# Mutating a nanobody against a streptococcal BglG antiterminator

The target was the BglG-family transcriptional antiterminator of the lichenan operon from Streptococcus.

Target sequence: MIGYYEINDEKLKGIDFIVSSIDLSNLIFNIPVFTVSVFLTDEELQEIKHGISHLNTSTSLRKMEDETSELSVREVFDDYFSKEAFFILSNVSKDEVLRKLVKSISKHENDQFEKRMLDMMKQREAMSSIVFGEHIAVPHPMKVVGSKHHFAVALIQDELLWDDQYPSIKIVFLMSMSIHENDGLPELTSAIVDLVDEPDLQEQMLACQSFEEFRTLFFKIKER

Starting nanobody, numbered sequentially: DVQLVESGGGSVQAGGSLRLSCAASGKIRSSYAMGWFRQAPGKEREGVAAGDRFQQYTYYADSVKGRFTVSLDNAENTVYLQMNSLKPEDTALYYCAAVRNFLYLDINPNNVAYWGQGTQVTVSS

Predicted structure:
């Protein structure tokens, strides 16, 4: 994966195509560039597949198509969530939570990852709310920053002031997306939003004392 | 277990307006978008407009941008389609739909969890 400011000829060696949330066509014209949303839609995927077919790279495309089967939350949760990116917190500010969550997923990222994530998350929130319902915040970047898909979770034991409109955030799901395969990611993201419909599950999650308790309750969102 | 019931269809002269309503009986997941598809005689069913209950994402087909407005009333579990400046080519059977996962909003019939029965809109010259 290549960040916008890291593009050069050496990093492009051996790359047959580029998928980016930024229009790079002015910078790179020897290789097909597909400009996409942060969340890759089926239409965008089909456009990439169509454009790539003219490059005679069918083996990789066929593998992508075969891997787009439906996957359940149980099958993919552990690929994207981890104990190391899970926290039960009190007496924290919005900035403190965001920095803690970003740091928890930075282990294998470059030195600029944390700053770029925070900057891109700020840009995304400037466009529209990232709060679902009254108590669940889902911060995520405007552009792909990270090298892999990753979630980090904070359960807030008291009240977290997000802004004037949302004075009591209780659960924060930080999402870091990459350009890699998103197998099962739609199911995870829809579960996060569907948690708004489950006040009893929210209450049970806030009483959790471990990642394993949280994990078990998360599975119940789609199985109810 | 979920049923979508459309109303508000009818006949109108070109340039006129109609407002479609769709009430959901049952629980619609918060991750679903609510919206409208249409199917003219001899044509494929196509997406028209959709939005999420948090008003963070919307979709409009190019052919209806600026003329149609989708809106949701969460308290009444109802989605609306305000159709203005209607044209004869807007004549179709309009279906209410619950579309899976508004974060990956893909207005494709294959991504629809629930369909309404449809309401006819006829626009005469």
């Amino acid at each position: 994966m290549i960040g916008y400011y890291e593009i050069n000829d050496e990093k492009l060696k051996g790359i047959d195509f580029i998928v980016s949330s930024i229009d790079l066509s002015n910078l790179i014209f020897n290789i097909p560039v597909f400009t996409v949303s942060v969340f890759l839609t089926d239409e965008e995927l089909q456009e990439i597949k169509h454009g790539i077919s003219h490059l005679n790279t069918s083996t990789s495309l066929r593998k992508m198509e075969d891997e787009t089967s439906e996957l359940s939350v149980r099958e993919v949760f552990d690929d994207y969530f981890s104990k190391e990116a899970f926290f039960i917190l009190s007496n924290v500010s919005k900035d403190e939570v965001l920095r803690k969550l970003v740091k928890s997923i930075s282990k294998h990222e470059n030195d600029q990852f944390e700053k770029r994530m925070l900057d891109m998350m700020k840009q995304r929130e400037a466009m529209s709310s990232i709060v679902f319902g009254e108590h669940i915040a889902v911060p995520h970047p405007m552009k792909v920053v990270g090298s892999k898909h990753h979630f980090a979770v904070a359960l807030i034991q008291d009240e977290l002031l997000w802004d004037d409109q949302y004075p009591s955030i209780k659960i924060v799901f930080l999402m870091s997306m990459s350009i890699h395969e998103n197998d099962g990611l739609p199911e995870l993201t829809s579960a996060i939003v569907d948690l708004v419909d489950e006040p009893d599950l929210q209450e049970q999650m806030l009483a959790c004392q471990s990642f394993e308790e949280f994990r078990t309750l998360f599975f119940k969102i789609k199985e109810r | 277990d979920v049923q979508l019931v459309e109303s508000g269809g009818g006949s109108v002269q070109a340039g006129g307006s109609l407002r479609l309503s769709c009430a959901a009986s049952g629980k619609i997941r918060s991750s679903y978008a609510m919206g409208w598809f249409r199917q003219a005689p001899g044509k494929e069913r196509e997406g028209v407009a959709a939005g999420d209950r948090f008003q963070q994402y919307t979709y409009y087909a190019d052919s209806v941008k600026g003329r149609f407005t989708v809106s949701l009333d969460n308290a009444e579990n109802t989605v609306y389609l305000q159709m203005n400046s209607l044209k004869p080519e807007d004549t179709a059977l309009y279906y209410c739909a619950a579309v899976r996962n508004f974060l990956y909003l893909d207005i494709n019939p294959n991504n629809v969890a629930y369909w309404g029965q449809g309401t006819q809109v006829t626009v005469s010259s």

All structures and changes in binding described here were predicted by a computational model, and none was measured.

## S30->A + D106->R

The nanobody's S30, in CDR1, hydrogen-bonded to target D194 and D197, while D106 in CDR3 had no stable partner. The variant came out ahead in the prediction and became the template, the design on which further mutations were built.

In a shifted pose, A30 kept the backbone bond to target D194 and rested against V193, and R106 bonded to the backbone of target L40. Either new contact could have contributed.

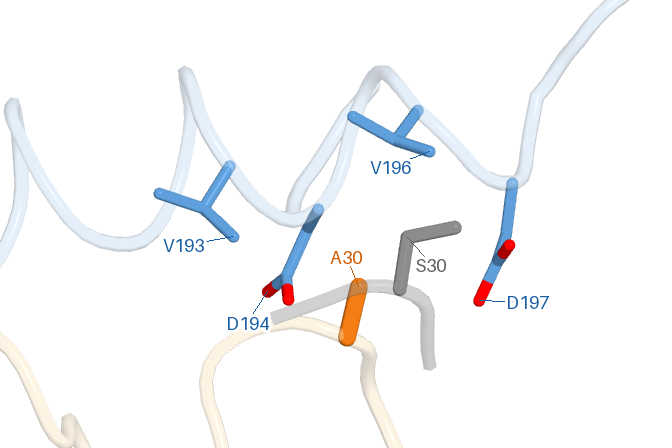
S30->A beside target V193, D194 and D197, with the old side chain gray, the new one orange and target residues blue. Here and below, any dashes link polar atoms that lie close in one sampled model; the text goes by what most predictions agree on, which may be fewer bonds.

## F102->L + N111->I

In CDR3, F102 lay against target F132 and V193, and N111 grazed target T68. The calculation strongly disfavored this pair, and the template stayed.

The model could not place the variant reliably. Losing an aromatic ring from a hydrophobic patch seemed the likelier cause, though neither mutation was tested alone.

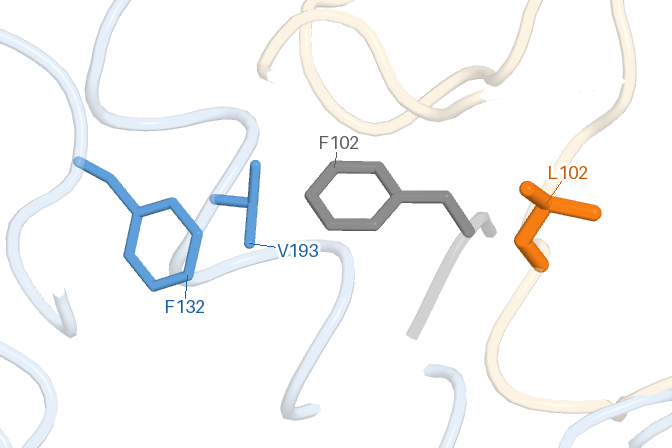
F102->L with target F132 and V193.

## A30->S + Q56->T

A30 touched target V193 and bonded to D194, while Q56 in CDR2 met target F132 and the backbone of S129. The result was far inferior by the score.

No dependable pose emerged. Because the starting design had formed an interface with serine at 30, suspicion fell on threonine, whose short, branched side chain may not have reached the target backbone.

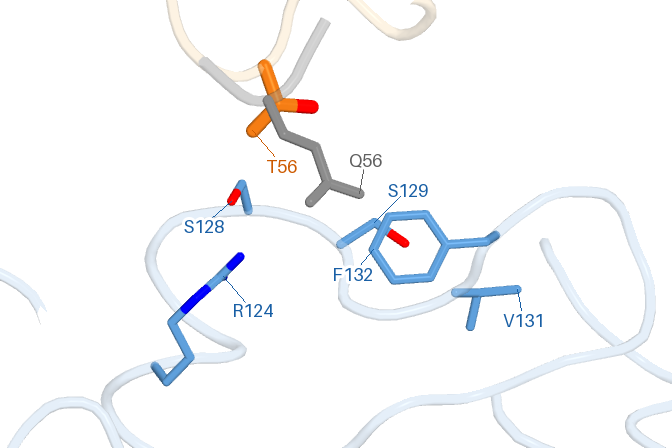
Q56->T near target S129, V131 and F132.

## Y104->L + R106->Y

Y104 in CDR3 covered target F39, L185, P186 and T189, and R106 bonded to the backbone of target L40. This variant drew about level in the prediction and was not kept.

The nanobody shifted, leaving L104 without a lasting contact, while Y106 met target L27 and F54 in CDR2 reached target G133. These gains may have offset the losses.

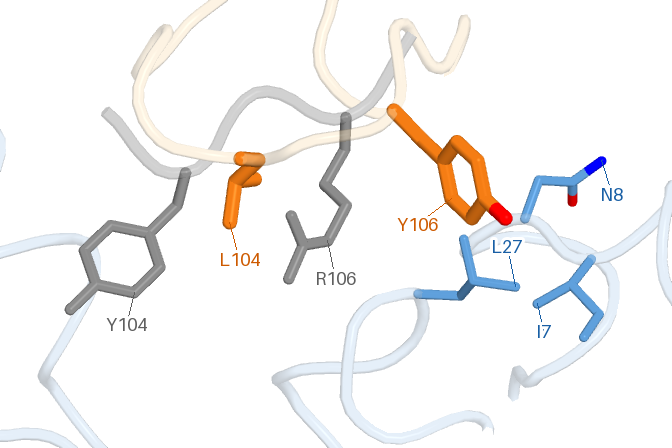
Y104->L + R106->Y with target I7, N8 and L27.

## Y104->N + R106->I

Here a small polar residue replaced the ring lying across target L185 and P186, and a hydrophobic one replaced the arginine bonded to target L40. The calculation had no real preference, so the template stood.

After a shift in pose, N104 only brushed target P186 and I106 found no regular partner. The contacts did not explain the tie, which suggested that both old side chains were dispensable.

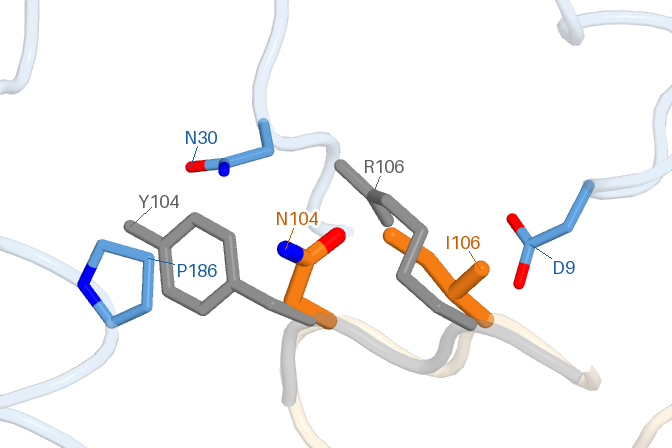
Y104->N + R106->I with target D9, N30 and P186.

## T58->I + Y104->F

T58 in CDR2 had no consistent target contact, whereas Y104 sat on the target patch around P186. By the score, little changed, and neither mutation was retained.

I58 remained unengaged. F104 kept target L185, P186 and T189 and traded F39 for M177, so the tyrosine hydroxyl appeared to add little.

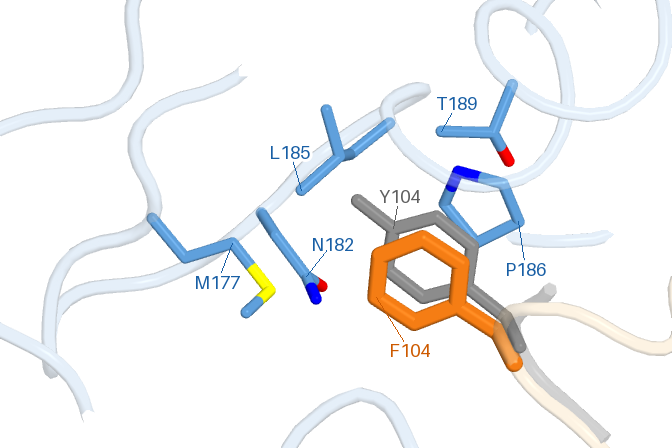
Y104->F among target M177, L185, P186 and T189.

## A30->Y

A30 held its methyl group against target V193 and its backbone against D194. Tyrosine there was expected to hurt binding badly and was dropped.

The model found no convincing arrangement for the complex. With the loop running so close to the target helix, there was probably room for alanine or serine but not for a large ring.

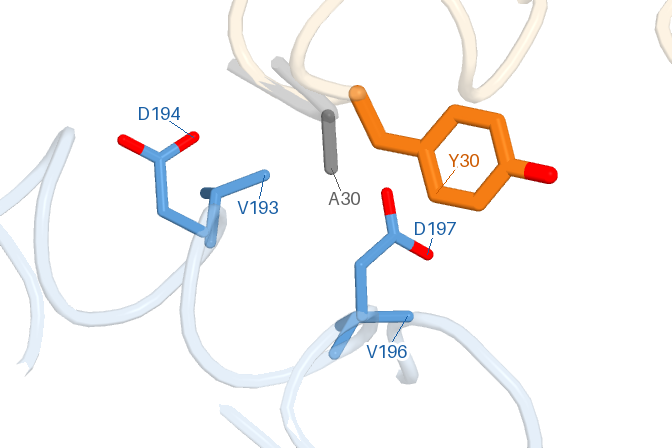
A30->Y beside target V193, D194, V196 and D197.

## R29->T + I107->A

R29 in CDR1 formed a salt bridge with target D194 and bonded to the backbones of K222 and R224, despite K222's nearby positive charge. I107 in CDR3 used its backbone to bond to target D42. The variant fell far behind the template in the prediction.

Its placement was uncertain. Alanine can still make backbone bonds, but threonine cannot form a salt bridge, making position 29 the more plausible cause.

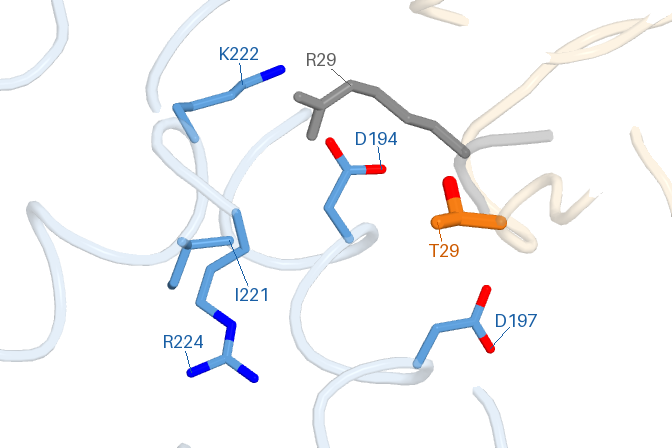
R29->T with target D194, K222 and R224.

## Q56->N + N108->G

Q56 contacted target F132 and the backbone of S129, while N108 in CDR3 skimmed target E65. The calculation favored the pair, and both mutations entered the template.

In the adjusted pose, N56 bonded through its backbone to target R124 and S128, and through its side chain to the backbones of S129 and V131, while staying against F132. G108 lightly touched target D9. Elsewhere, F54 gained target G133 and Y104 lost target T189. The shorter amide may have drawn CDR2 closer to the target loop, although this variant could not separate that from glycine's effect.

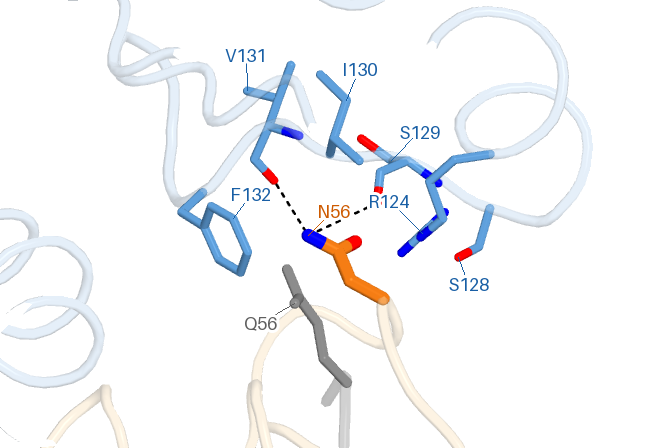
Q56->N with target R124 and the loop from S128 to F132.

## Y57->A

Y57 in CDR2 leaned on target R124 and F132 and hydrogen-bonded to H140. Alanine was greatly inferior by the score, so tyrosine stayed.

A57 made no persistent contact, the pose moved, and neighboring N56 lost its packing against target F132. The tyrosine probably both gripped the target and helped position its own loop.

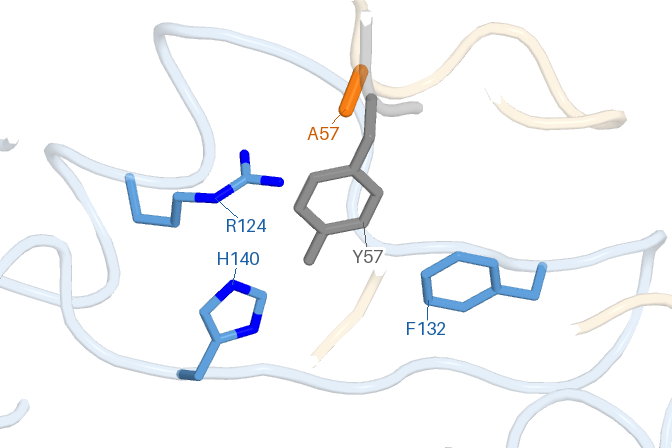
Y57->A with target R124, F132 and H140.

## R29->K + Q55->Y

R29 paired with target D194, and Q55 in CDR2 made only glancing contact with target S128. Together the mutations were expected to hurt severely, and they were discarded.

No trustworthy pose was available to explain why. Lysine kept the positive charge, so arginine's shape and hydrogen bonding may have mattered, or tyrosine may have crowded the target loop.

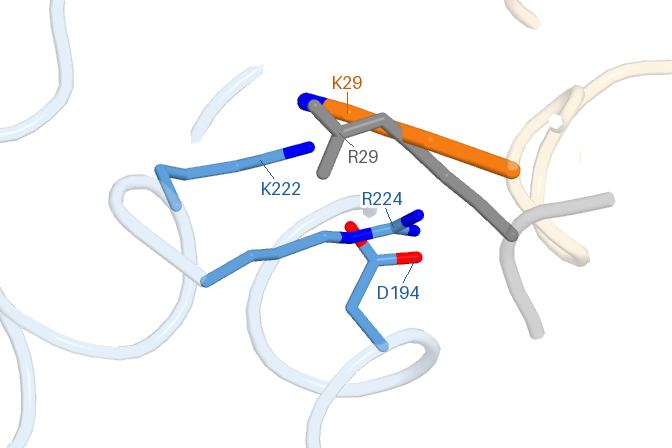
R29->K near target D194, K222 and R224.

## F54->W

F54 occupied a largely hydrophobic patch formed by target F132, G133, V193 and V196. Tryptophan was superior by the score and was carried forward.

W54 touched the same residues, but the nanobody resettled so that L103 in CDR3 reached target M175 and Y104 regained target T189. The larger ring likely filled the patch more completely and seated CDR3 better.

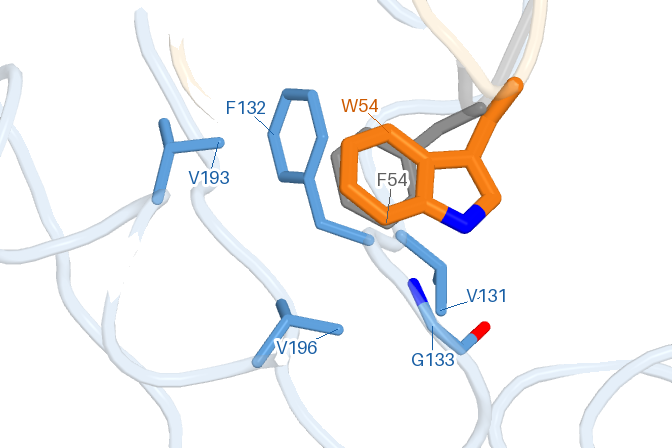
F54->W among target F132, G133, V193 and V196.

## R29->I + N110->K

R29 still formed its salt bridge to target D194, while N110 in CDR3 had no settled contact. This variant came out far behind the new template in the prediction.

The model could not settle on a pose. Every variant that replaced R29 had fared badly, which pointed to the arginine, although each also carried a second mutation.

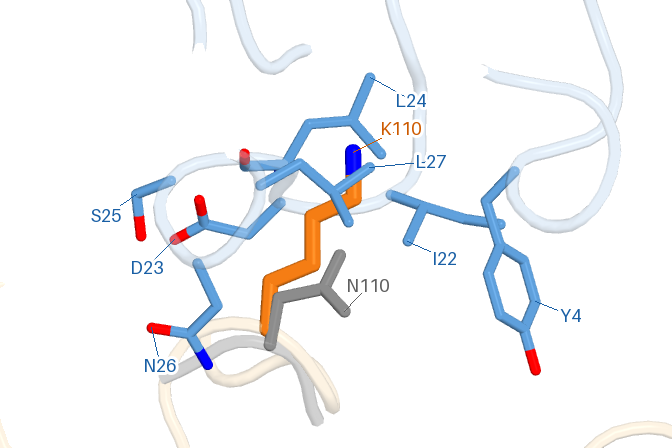
N110->K with target Y4 and the stretch from I22 to L27.

## S31->Y + Y57->T

S31 in CDR1 nestled against target S190 and V193 and hydrogen-bonded to D194. Y57 engaged target R124 and H140. The combination was heavily disfavored by the calculation and set aside.

Its binding geometry remained unresolved. Removing the ring at 57 had already been costly, and a bulky residue in the snug site at 31 could have added to the damage.

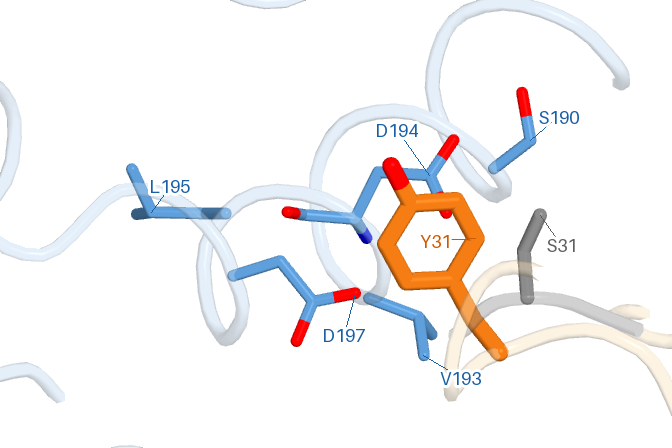
S31->Y beside target S190, V193 and D194.

## N56->A + F102->H

N56 hydrogen-bonded along the target loop around S129, and F102 sat against target F132 and V193. The variant was far inferior to the template by the score.

A56 kept its backbone bonds but lost the side-chain bonds to target S129 and V131. The more polar H102 moved to target T189 and S190. As the pose shifted, A30 and S31 lost their backbone bonds to target D194, though A30 gained one to D197. Both mutations plausibly contributed.

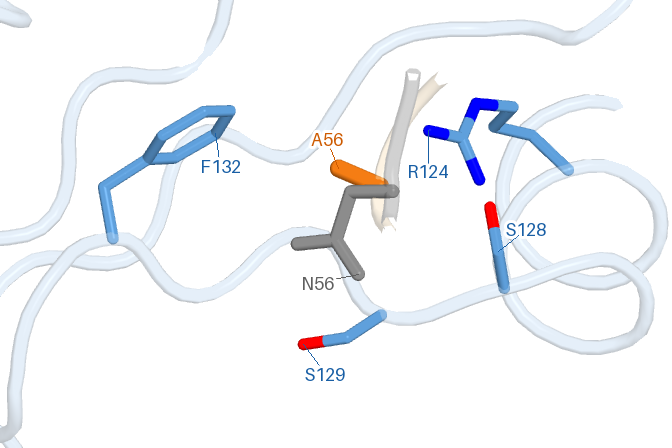
N56->A with target R124, S128, S129 and F132.

## N56->Q

This mutation restored the original glutamine where N56 bonded to target R124, S128, S129 and V131. It was expected to hurt binding substantially, and asparagine was retained.

In a shifted pose, Q56 kept the bonds to target S128 and V131 but lost those to R124 and S129, along with the F132 contact. This isolated position 56 and suggested that, at least with W54 and G108 present, one extra methylene spoiled the fit.

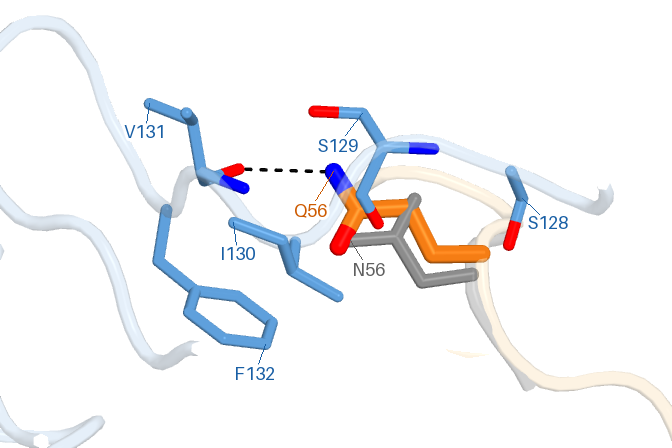
N56->Q along the target loop from S128 to F132.

## The final design and what the target wanted

The best design carried S30->A + F54->W + Q56->N + D106->R + N108->G. It came out far ahead of the starting nanobody in the prediction, with a confidently modelled interface.

Final sequence: DVQLVESGGGSVQAGGSLRLSCAASGKIRASYAMGWFRQAPGKEREGVAAGDRWQNYTYYADSVKGRFTVSLDNAENTVYLQMNSLKPEDTALYYCAAVRNFLYLRIGPNNVAYWGQGTQVTVSS

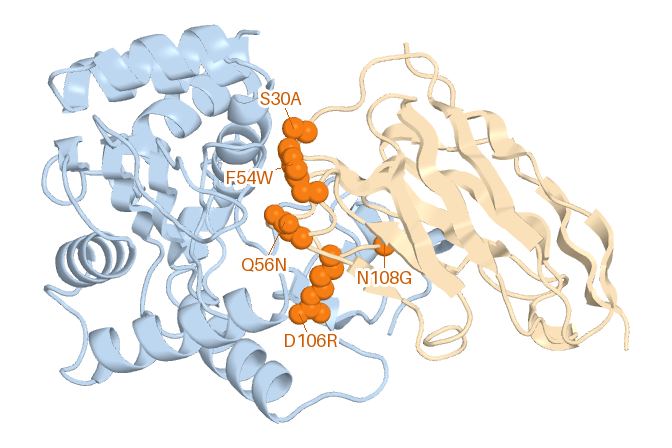
The final complex, with the target pale blue, the nanobody pale orange and the mutated side chains as orange spheres.

The predictions favored large hydrophobic side chains over target F132, V193 and V196, supplied by the nanobody's W54, F102 and L103. Next to that patch, they preferred a short amide at 56 to bond with the target loop's backbone, and tyrosine at 57 to engage target R124 and H140. Around target D194, they favored small residues at 30 and 31 and arginine at 29, although the evidence for 29, 31 and 102 came only from paired mutations.

Nanobody positions 104 and 106 were more forgiving, even though R106 ended in a salt bridge with target E44. The calculation argued most directly against adding bulk at 30, lengthening 56 or stripping the ring from 57, and more tentatively against replacing R29, enlarging S31 or giving up F102.